# Side-chain edits in a minibinder against a regulator of ribonuclease activity B domain

A tryptophan on a β-strand, with its backbone available for pairing, marks this site on a regulator of ribonuclease activity B domain-containing protein from Gammaproteobacteria. Beside it lie a helix and a sheet rich in acidic residues.

Target sequence: MDSTSTDWQEFTNDIVEQLLDDGSNEEAMYGIEHHFVATTAEEADLAMQQGFLNGWDISELEQMEEEDGQIVFCFDVETECPLEEEIIGEEVVLMVEFADKNKLVYEGWGTHFEE

Starting 65-residue binder: QYEQYYANAGNGPVIVEYDEEEEEVVVEASSGFRFIIRRPPPTTTKRTRRLRRRLLRRLRRRLRQ

Modelled complex:
């Protein structure tokens, strides 16, 4: 499998199961942060505009310098989901498609433990 | 404020914690490693997000390779 072929459902299941194993509230709604990276500010800005048009909450754009000196541009799409592998997994498919369409790298997602 | 953030990394979930008492961020990988980084004030949600993002990107690149 090349490096662009990622089993996002497996990663999603791993996070959900870790939260449940650790005692996170299975009945809560979770704020999901989907992580995107662009190589130029212009690509990031255009993608964020499309995200706004899709009705999504978009974080601030953050410029970051990598260890090799390369500059990248990062932002998150923030959603809300129940803690369910299938629901979150379907959302991740949409996020991967969004990234492909907008020349972004989708790096995965994160969320907070809920009591 | 003590918060736990769960995210993906190469071989499984990682947990990122901000320890408000010590101004530190803890990263725990499924392999059992814990990383603790101390930061001086001031503390903001934006600074915490930036530090978390930097750690996750570094960890993801290392674990994918």
């Amino acid at each position: 499998m090349d490096s662009t072929s990622t089993d996002w459902q497996e990663f999603t299941n791993d996070i959900v199961e870790q939260l449940l194993d650790d005692g996170s509230n299975e009945e809560a709604m979770y704020g999901i942060e989907h992580h995107f990276v662009a190589t130029t500010a212009e690509e990031a800005d255009l993608a964020m505009q499309q995200g706004f048009l899709n009705g999504w909450d978009i974080s601030e754009l953050e410029q970051m310098e990598e260890e090799d000196g390369q500059i990248v541009f990062c932002f998150d799409v923030e959603t809300e989901c129940p803690l369910e592998e299938e629901i979150i997994g379907e959302e991740v498919v949409l996020m991967v498609e969004f990234a492909d369409k907008n020349k972004l790298v989708y790096e995965g997602w994160g969320t907070h433990f809920e009591e | 404020q003590y918060e736990q953030y769960y995210a993906n990394a190469g071989n499984g979930p990682v947990i990122v914690e901000y320890d408000e008492e010590e101004e530190e961020v803890v990263v725990e990988a499924s392999s059992g490693f814990r990383f603790i980084i101390r930061r001086p004030p001031p503390t903001t949600t934006k600074r915490t997000r930036r530090l978390r993002r930097r750690l996750l990107r570094r960890l993801r690149r290392r674990l994918r390779q």

The binder's first strand pairs with target Trp109 to Phe113, while its arginine-rich helix faces the acidic sheet. All structures, and all judgments of whether an edit helps, harms or preserves binding, are computed rather than measured. Each candidate edits the template, the best binder so far.

## The paired strand and its surroundings

Candidate 1 changes glutamate 3, which rests against target His112, to alanine. The predicted consequence is greatly weakened binding, and the template stands. No reliable pose emerges, so a loss of support for His112 is only a possible explanation.

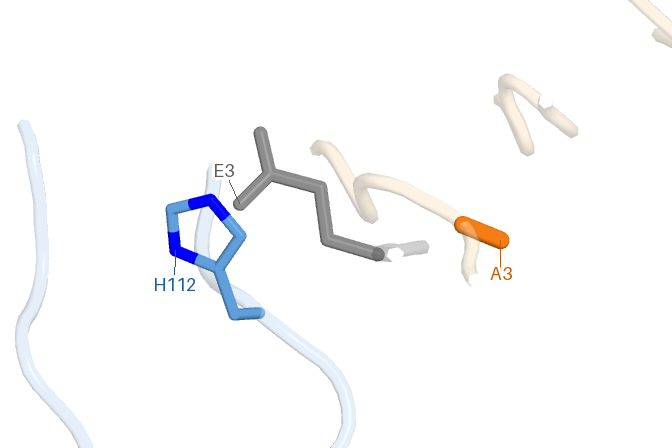
Glutamate 3 to alanine, overlaid on the earlier pose near target His112, with the old side chain gray, the new one orange and target residues blue. In every panel, a dashed line is a polar contact in that particular model; the text goes by what most predictions agree on, which may be fewer bonds.

Candidate 2 changes glutamine 4 to leucine and arginine 47 to alanine. Gln4 shares a backbone hydrogen bond with target Phe113, while Arg47 has no lasting partner. When both edits are applied, modelled binding strengthens, and this becomes the template. Leu4 keeps the bond and also lies against the Phe113 ring, a plausible hydrophobic gain, although neither edit is tested alone.

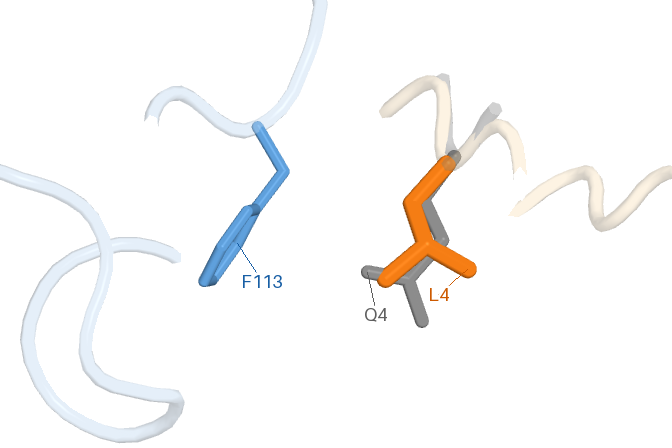
Glutamine 4 to leucine, beside target Phe113.

Candidate 3 changes asparagine 8 to tryptophan, isoleucine 15 to phenylalanine and arginine 49 to methionine. Asn8 hydrogen-bonds to the target backbone at Glu107 and Trp109, Ile15 grazes target Asp22, and Arg49 forms salt bridges with target Glu33, Asp76 and Glu78. For predicted binding, the combination is detrimental and is dropped. Its pose is uncertain, but methionine cannot form salt bridges, and the rings may crowd the site.

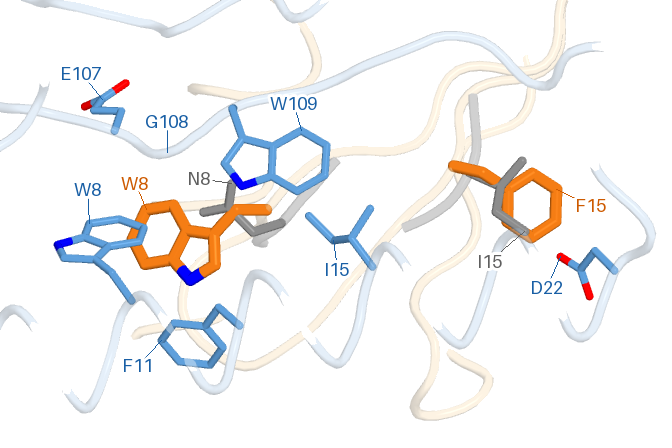
Asparagine 8 to tryptophan and isoleucine 15 to phenylalanine, with target Phe11, Asp22 and Trp109.

Candidate 4 changes glutamate 3, now only brushing target His112, to arginine. Per the model, this probably lowers affinity, so the template stays. There is no dependable pose to explain why.

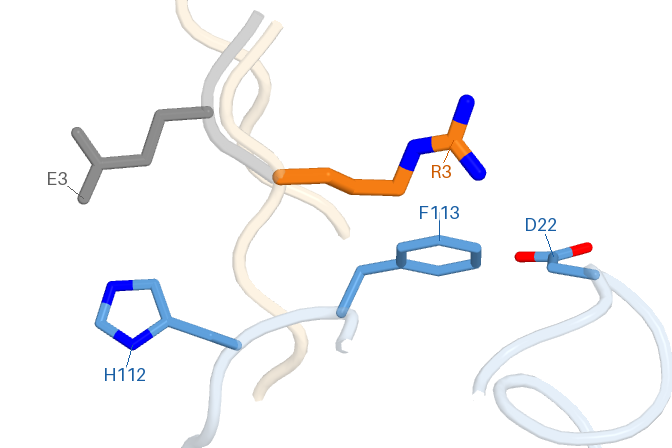
Glutamate 3 to arginine, with target Asp22, His112 and Phe113.

Candidate 5 changes glutamate 3 to arginine, asparagine 8 to alanine and asparagine 11 to leucine. Glu3 and Asn11 skim target His112 and Phe11, respectively, and Asn8 bonds to the target backbone. The set is a predicted gain for binding and becomes the template.

The pose shifts: Arg3 forms a salt bridge with target Asp22 and takes over Leu4's backbone bond to target Phe113, while binder Tyr5 meets target Ile15 and Gln18. Ala8 makes only light contact, and Leu11 none that lasts. Since arginine alone scores worse, replacing one or both asparagines may free the strand to slide to where arginine is useful.

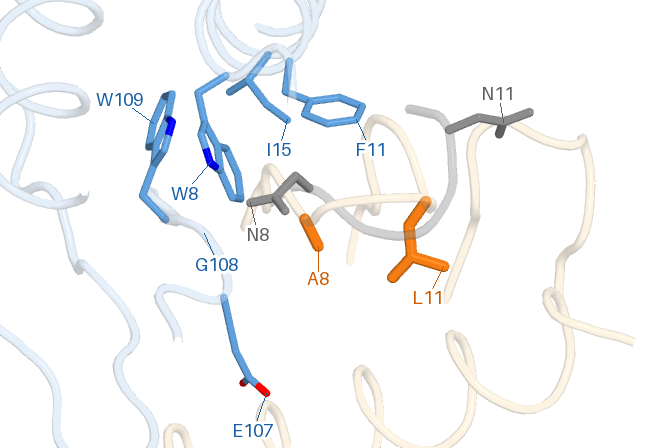
Asparagine 8 to alanine and asparagine 11 to leucine, near target Phe11, Glu107 and Trp109.

## The helix over the acidic sheet

Candidate 6 changes lysine 46, salt-bridged to target Glu60, to isoleucine. Predicted affinity goes down sharply, and lysine stays. Ile46 finds no stable partner, and binder Arg52 loses target His35 and Asp76, suggesting that the charge pair helps seat the helix.

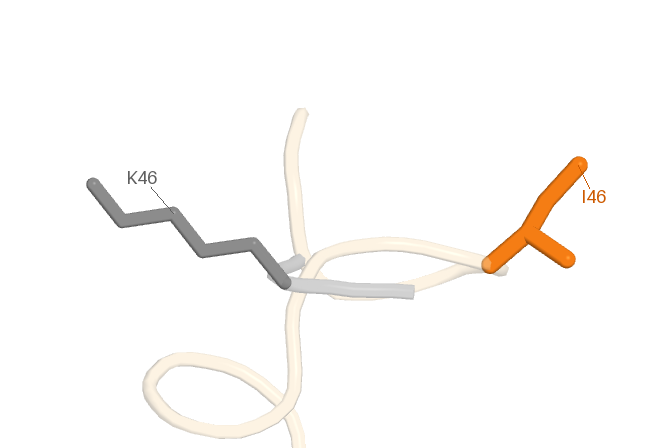
Lysine 46 to isoleucine, with the old binder overlaid on the new pose and no target residue close enough to draw.

Candidate 7 changes arginine 53 to serine. The arginine pairs with target Glu62 and Asp76 and lies across Met64 and Cys74. The computed consequence is much weaker binding, and the edit is discarded. Ser53 hardly reaches Met64, the pose moves, and binder Arg49 loses its salt bridges. Serine appears to lack both the length and the charge needed here.

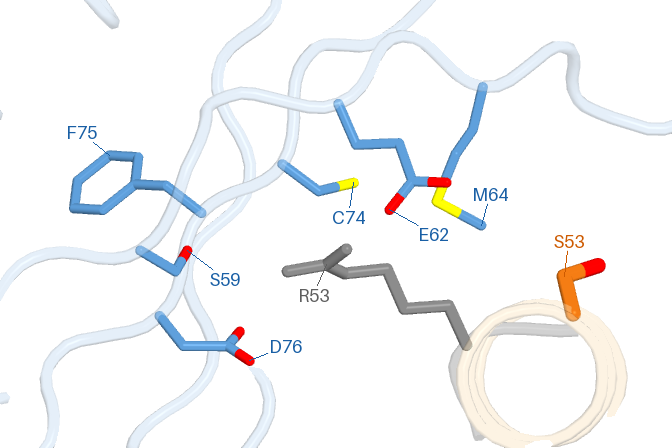
Arginine 53 to serine, with target Glu62, Met64, Cys74 and Asp76.

## The binder's sheet and the target's helix

Candidate 8 changes isoleucine 15, which leans on target Gln18, to threonine. With this edit, binding is expected to strengthen, and it is carried forward. Thr15 only grazes Gln18, while binder Tyr5 gains contact with target His112. A smaller, polar residue may let the sheet settle beside this polar patch.

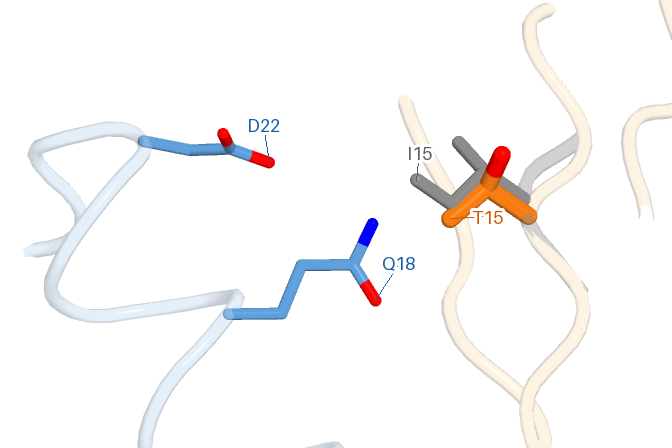
Isoleucine 15 to threonine, near target Gln18 and Asp22.

Candidate 9 returns arginine 3 to glutamate and threonine 15 to isoleucine. Arg3 holds target Asp22 and Phe113, and Thr15 brushes target Gln18. As far as modelled binding goes, the pair is highly detrimental and is not kept. Glu3 merely skims target His112, and the Phe113 backbone bond reverts to binder Leu4, suggesting that the strand slips back.

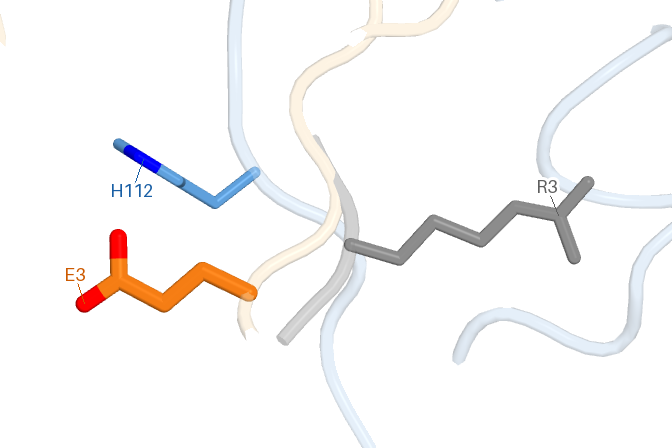
Arginine 3 to glutamate near target His112, with the old binder overlaid on the new pose.

Candidate 10 changes only arginine 3, the partner of target Asp22, to glutamate. Per the model, this probably lowers affinity greatly, so arginine remains. The pose is unresolved, but the result isolates the importance of Arg3 in this template, where glutamate would presumably repel Asp22.

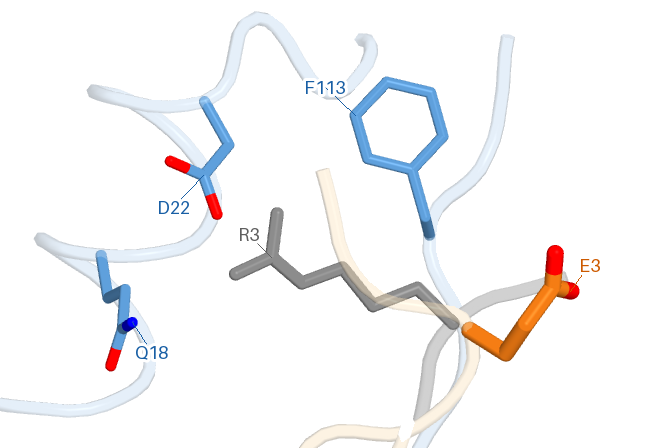
Arginine 3 to glutamate, with target Gln18, Asp22 and Phe113.

Candidate 11 changes isoleucine 36, on the fourth strand and without sustained target contact, to threonine. The edit is a computed gain for binding and joins the template. Thr36 also stays off the target. Binder Arg3 gains packing against target Phe113 and binder Arg61 loses its bridge to target Glu67, but these contacts do not clearly explain the gain.

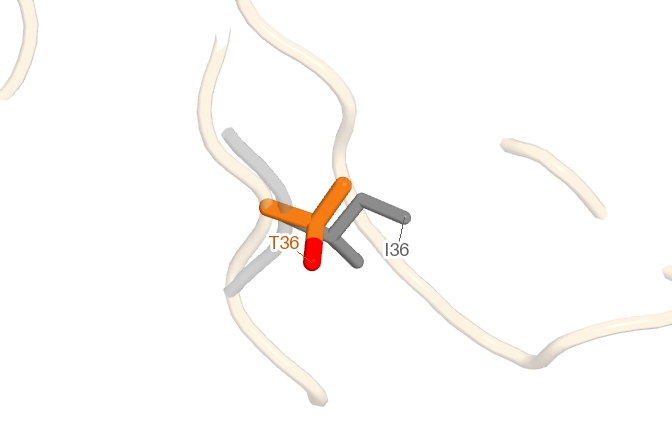
Isoleucine 36 to threonine, with no target residue near enough to show.

Candidate 12 changes arginine 3 to tyrosine, alanine 8 to phenylalanine and arginine 39 to valine. Arg3 engages target Asp22 and Phe113, Ala8 lightly meets target Trp8, Phe11 and Glu107, and loop residue Arg39 has no regular partner. Predicted affinity falls steeply, leaving the template unchanged. Without a trustworthy pose, the lost charge at position 3 and added bulk at position 8 are only suspects.

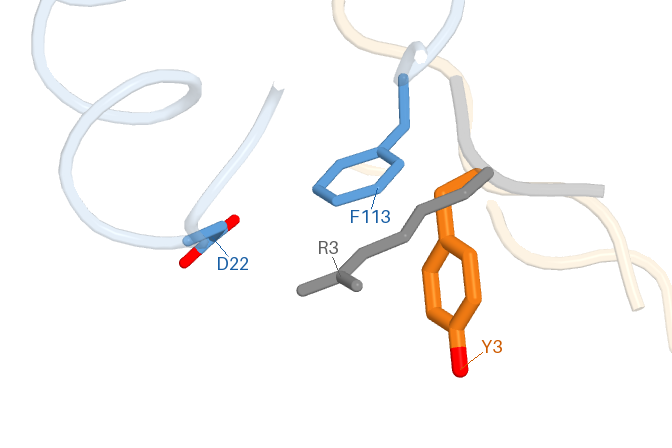
Arginine 3 to tyrosine, beside target Asp22 and Phe113.

## The paired strand and the helix's C-terminal end

Candidate 13 changes alanine 7 to leucine, arginine 57 to asparagine and arginine 64 to leucine. Ala7 nestles against target Phe11 and Trp109, while the arginines bridge to target Glu66 and Glu67, respectively. The predicted consequence is severely weakened binding, and none is retained. Leu7 keeps alanine's contacts and adds target Trp8, but neither Asn57 nor Leu64 forms a salt bridge, and binder Lys46 loses target Glu60. Crowding among the rings or reduced positive charge could be responsible.

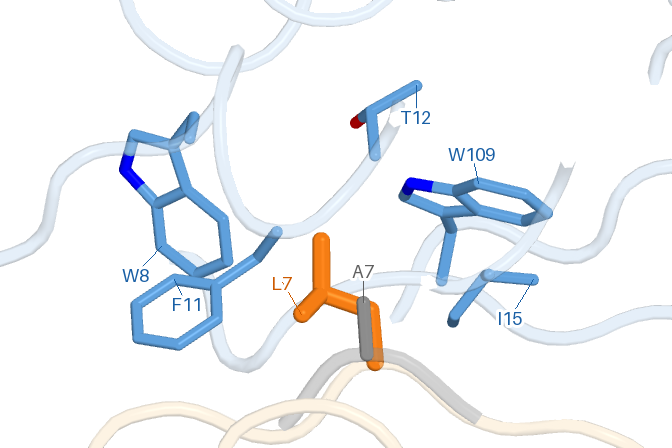
Alanine 7 to leucine, among target Trp8, Phe11 and Trp109.

Candidate 14 changes arginine 60, which has no persistent target contact in this template, to glutamine. When this edit is applied, computed binding weakens greatly, so it is rejected. Gln60 is likewise unengaged, and packing is lost between binder Arg3 and target Phe113 and between binder Ala9 and target Glu107. Direct contacts offer no explanation, though longer-range attraction to the acidic target may matter.

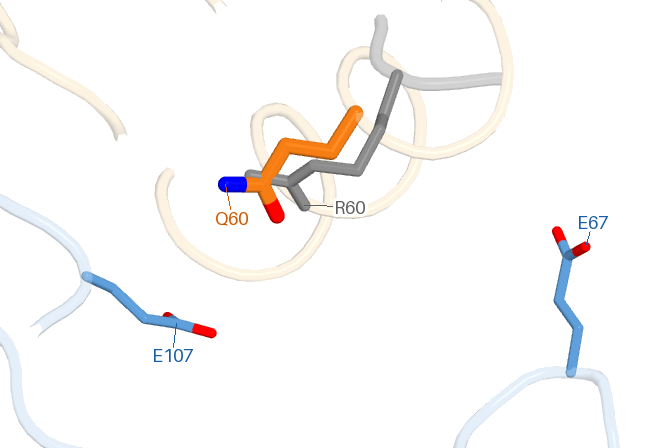
Arginine 60 to glutamine, with target Glu67 and Glu107.

Candidate 15 changes arginine 3, which lies against target Asp22 and Phe113, to histidine. For predicted binding, this is strongly detrimental, and the template holds. His3 retains the backbone bond to Phe113 but not the salt bridge or packing, probably because it is shorter and mostly uncharged.

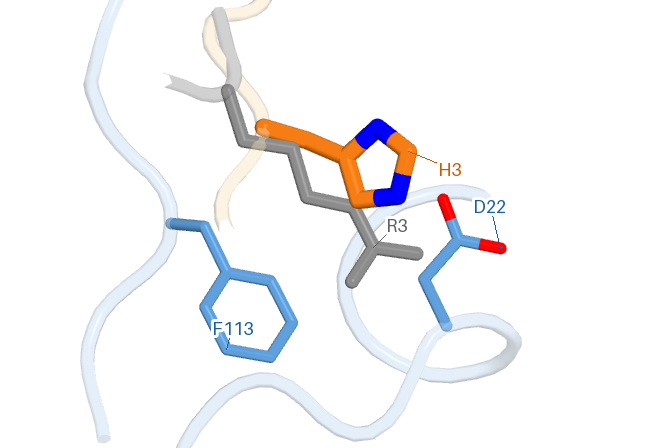
Arginine 3 to histidine, beside target Asp22 and Phe113.

Candidate 16 changes arginine 57, which touches target Met64 and bridges to Glu66, to alanine. Per the model, affinity is probably about the same, and the template is kept. Ala57 makes no lasting contact, so the arginine's interactions seem to contribute little.

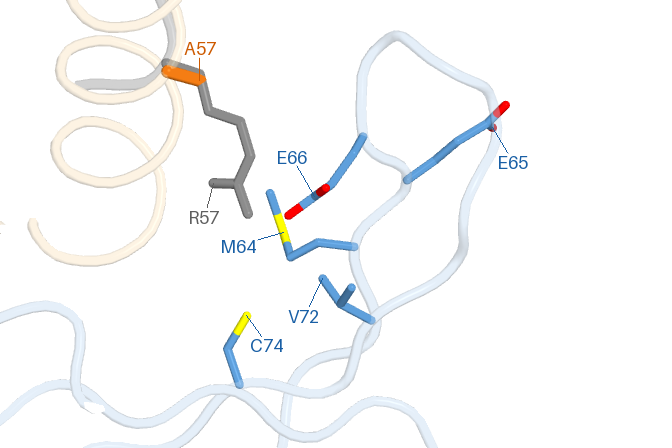
Arginine 57 to alanine, near target Met64 and Glu66.

Candidate 17 changes arginine 64, salt-bridged to target Glu67, to proline. The edit is predicted to be roughly binding-neutral and is not adopted. Pro64 loses the bridge, and its position near the chain's end may limit damage to the helix. Tolerance here and at position 57 casts suspicion on Leu7 in candidate 13, although the substitutions differ and their effects may combine.

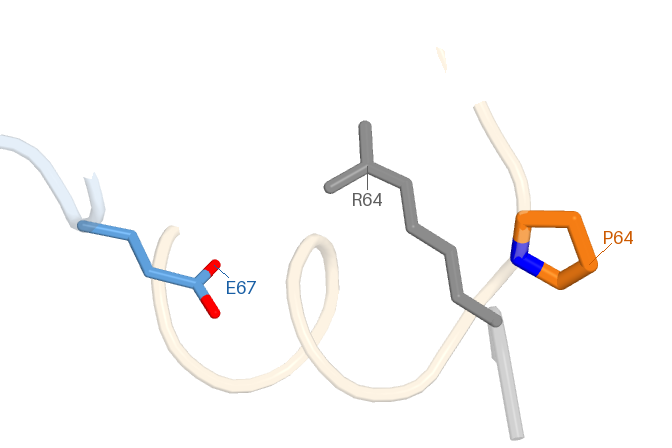
Arginine 64 to proline, near target Glu67.

## The whole interface

The best design is candidate 11, with a confidently modelled interface and far better predicted binding than the start. Its edits leave Arg3, Leu4, Ala8, Leu11, Thr15, Thr36 and Ala47.

Final sequence: QYRLYYAAAGLGPVTVEYDEEEEEVVVEASSGFRFTIRRPPPTTTKATRRLRRRLLRRLRRRLRQ

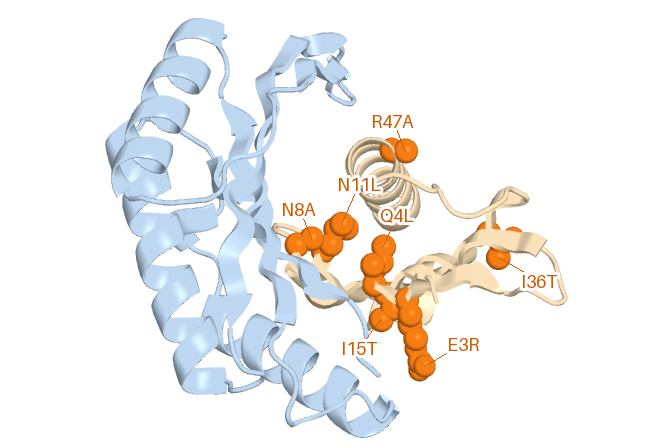
The final complex, with the target pale blue, the binder pale orange and side chains that differ from the start as orange spheres.

The predictions favor a binder strand whose positions 3, 5, 7 and 9 pair with the backbone of target Phe113, Thr111, Trp109 and Glu107, respectively. In this register, position 3 needs arginine's reach and charge for target Asp22, and neither glutamate nor histidine substitutes. Tyr5 lies against the target helix, and a small Ala7 fits beside target Phe11 and Trp109. Threonine is preferred to isoleucine at binder positions 15 and 36. Bulky residues at 7 and 8 warrant caution, though they appear only in combined edits.

On the binder helix, the predictions favor long, positive side chains: Lys46 for target Glu60, Arg53 for target Glu62 and Asp76, and Arg49 and Arg52 for the cluster of target Glu33, Asp76 and Glu78. Positions 57 and 64 each tolerate losing a salt bridge, whereas removing the charge at 46, 53 or even the unpaired 60 is best avoided.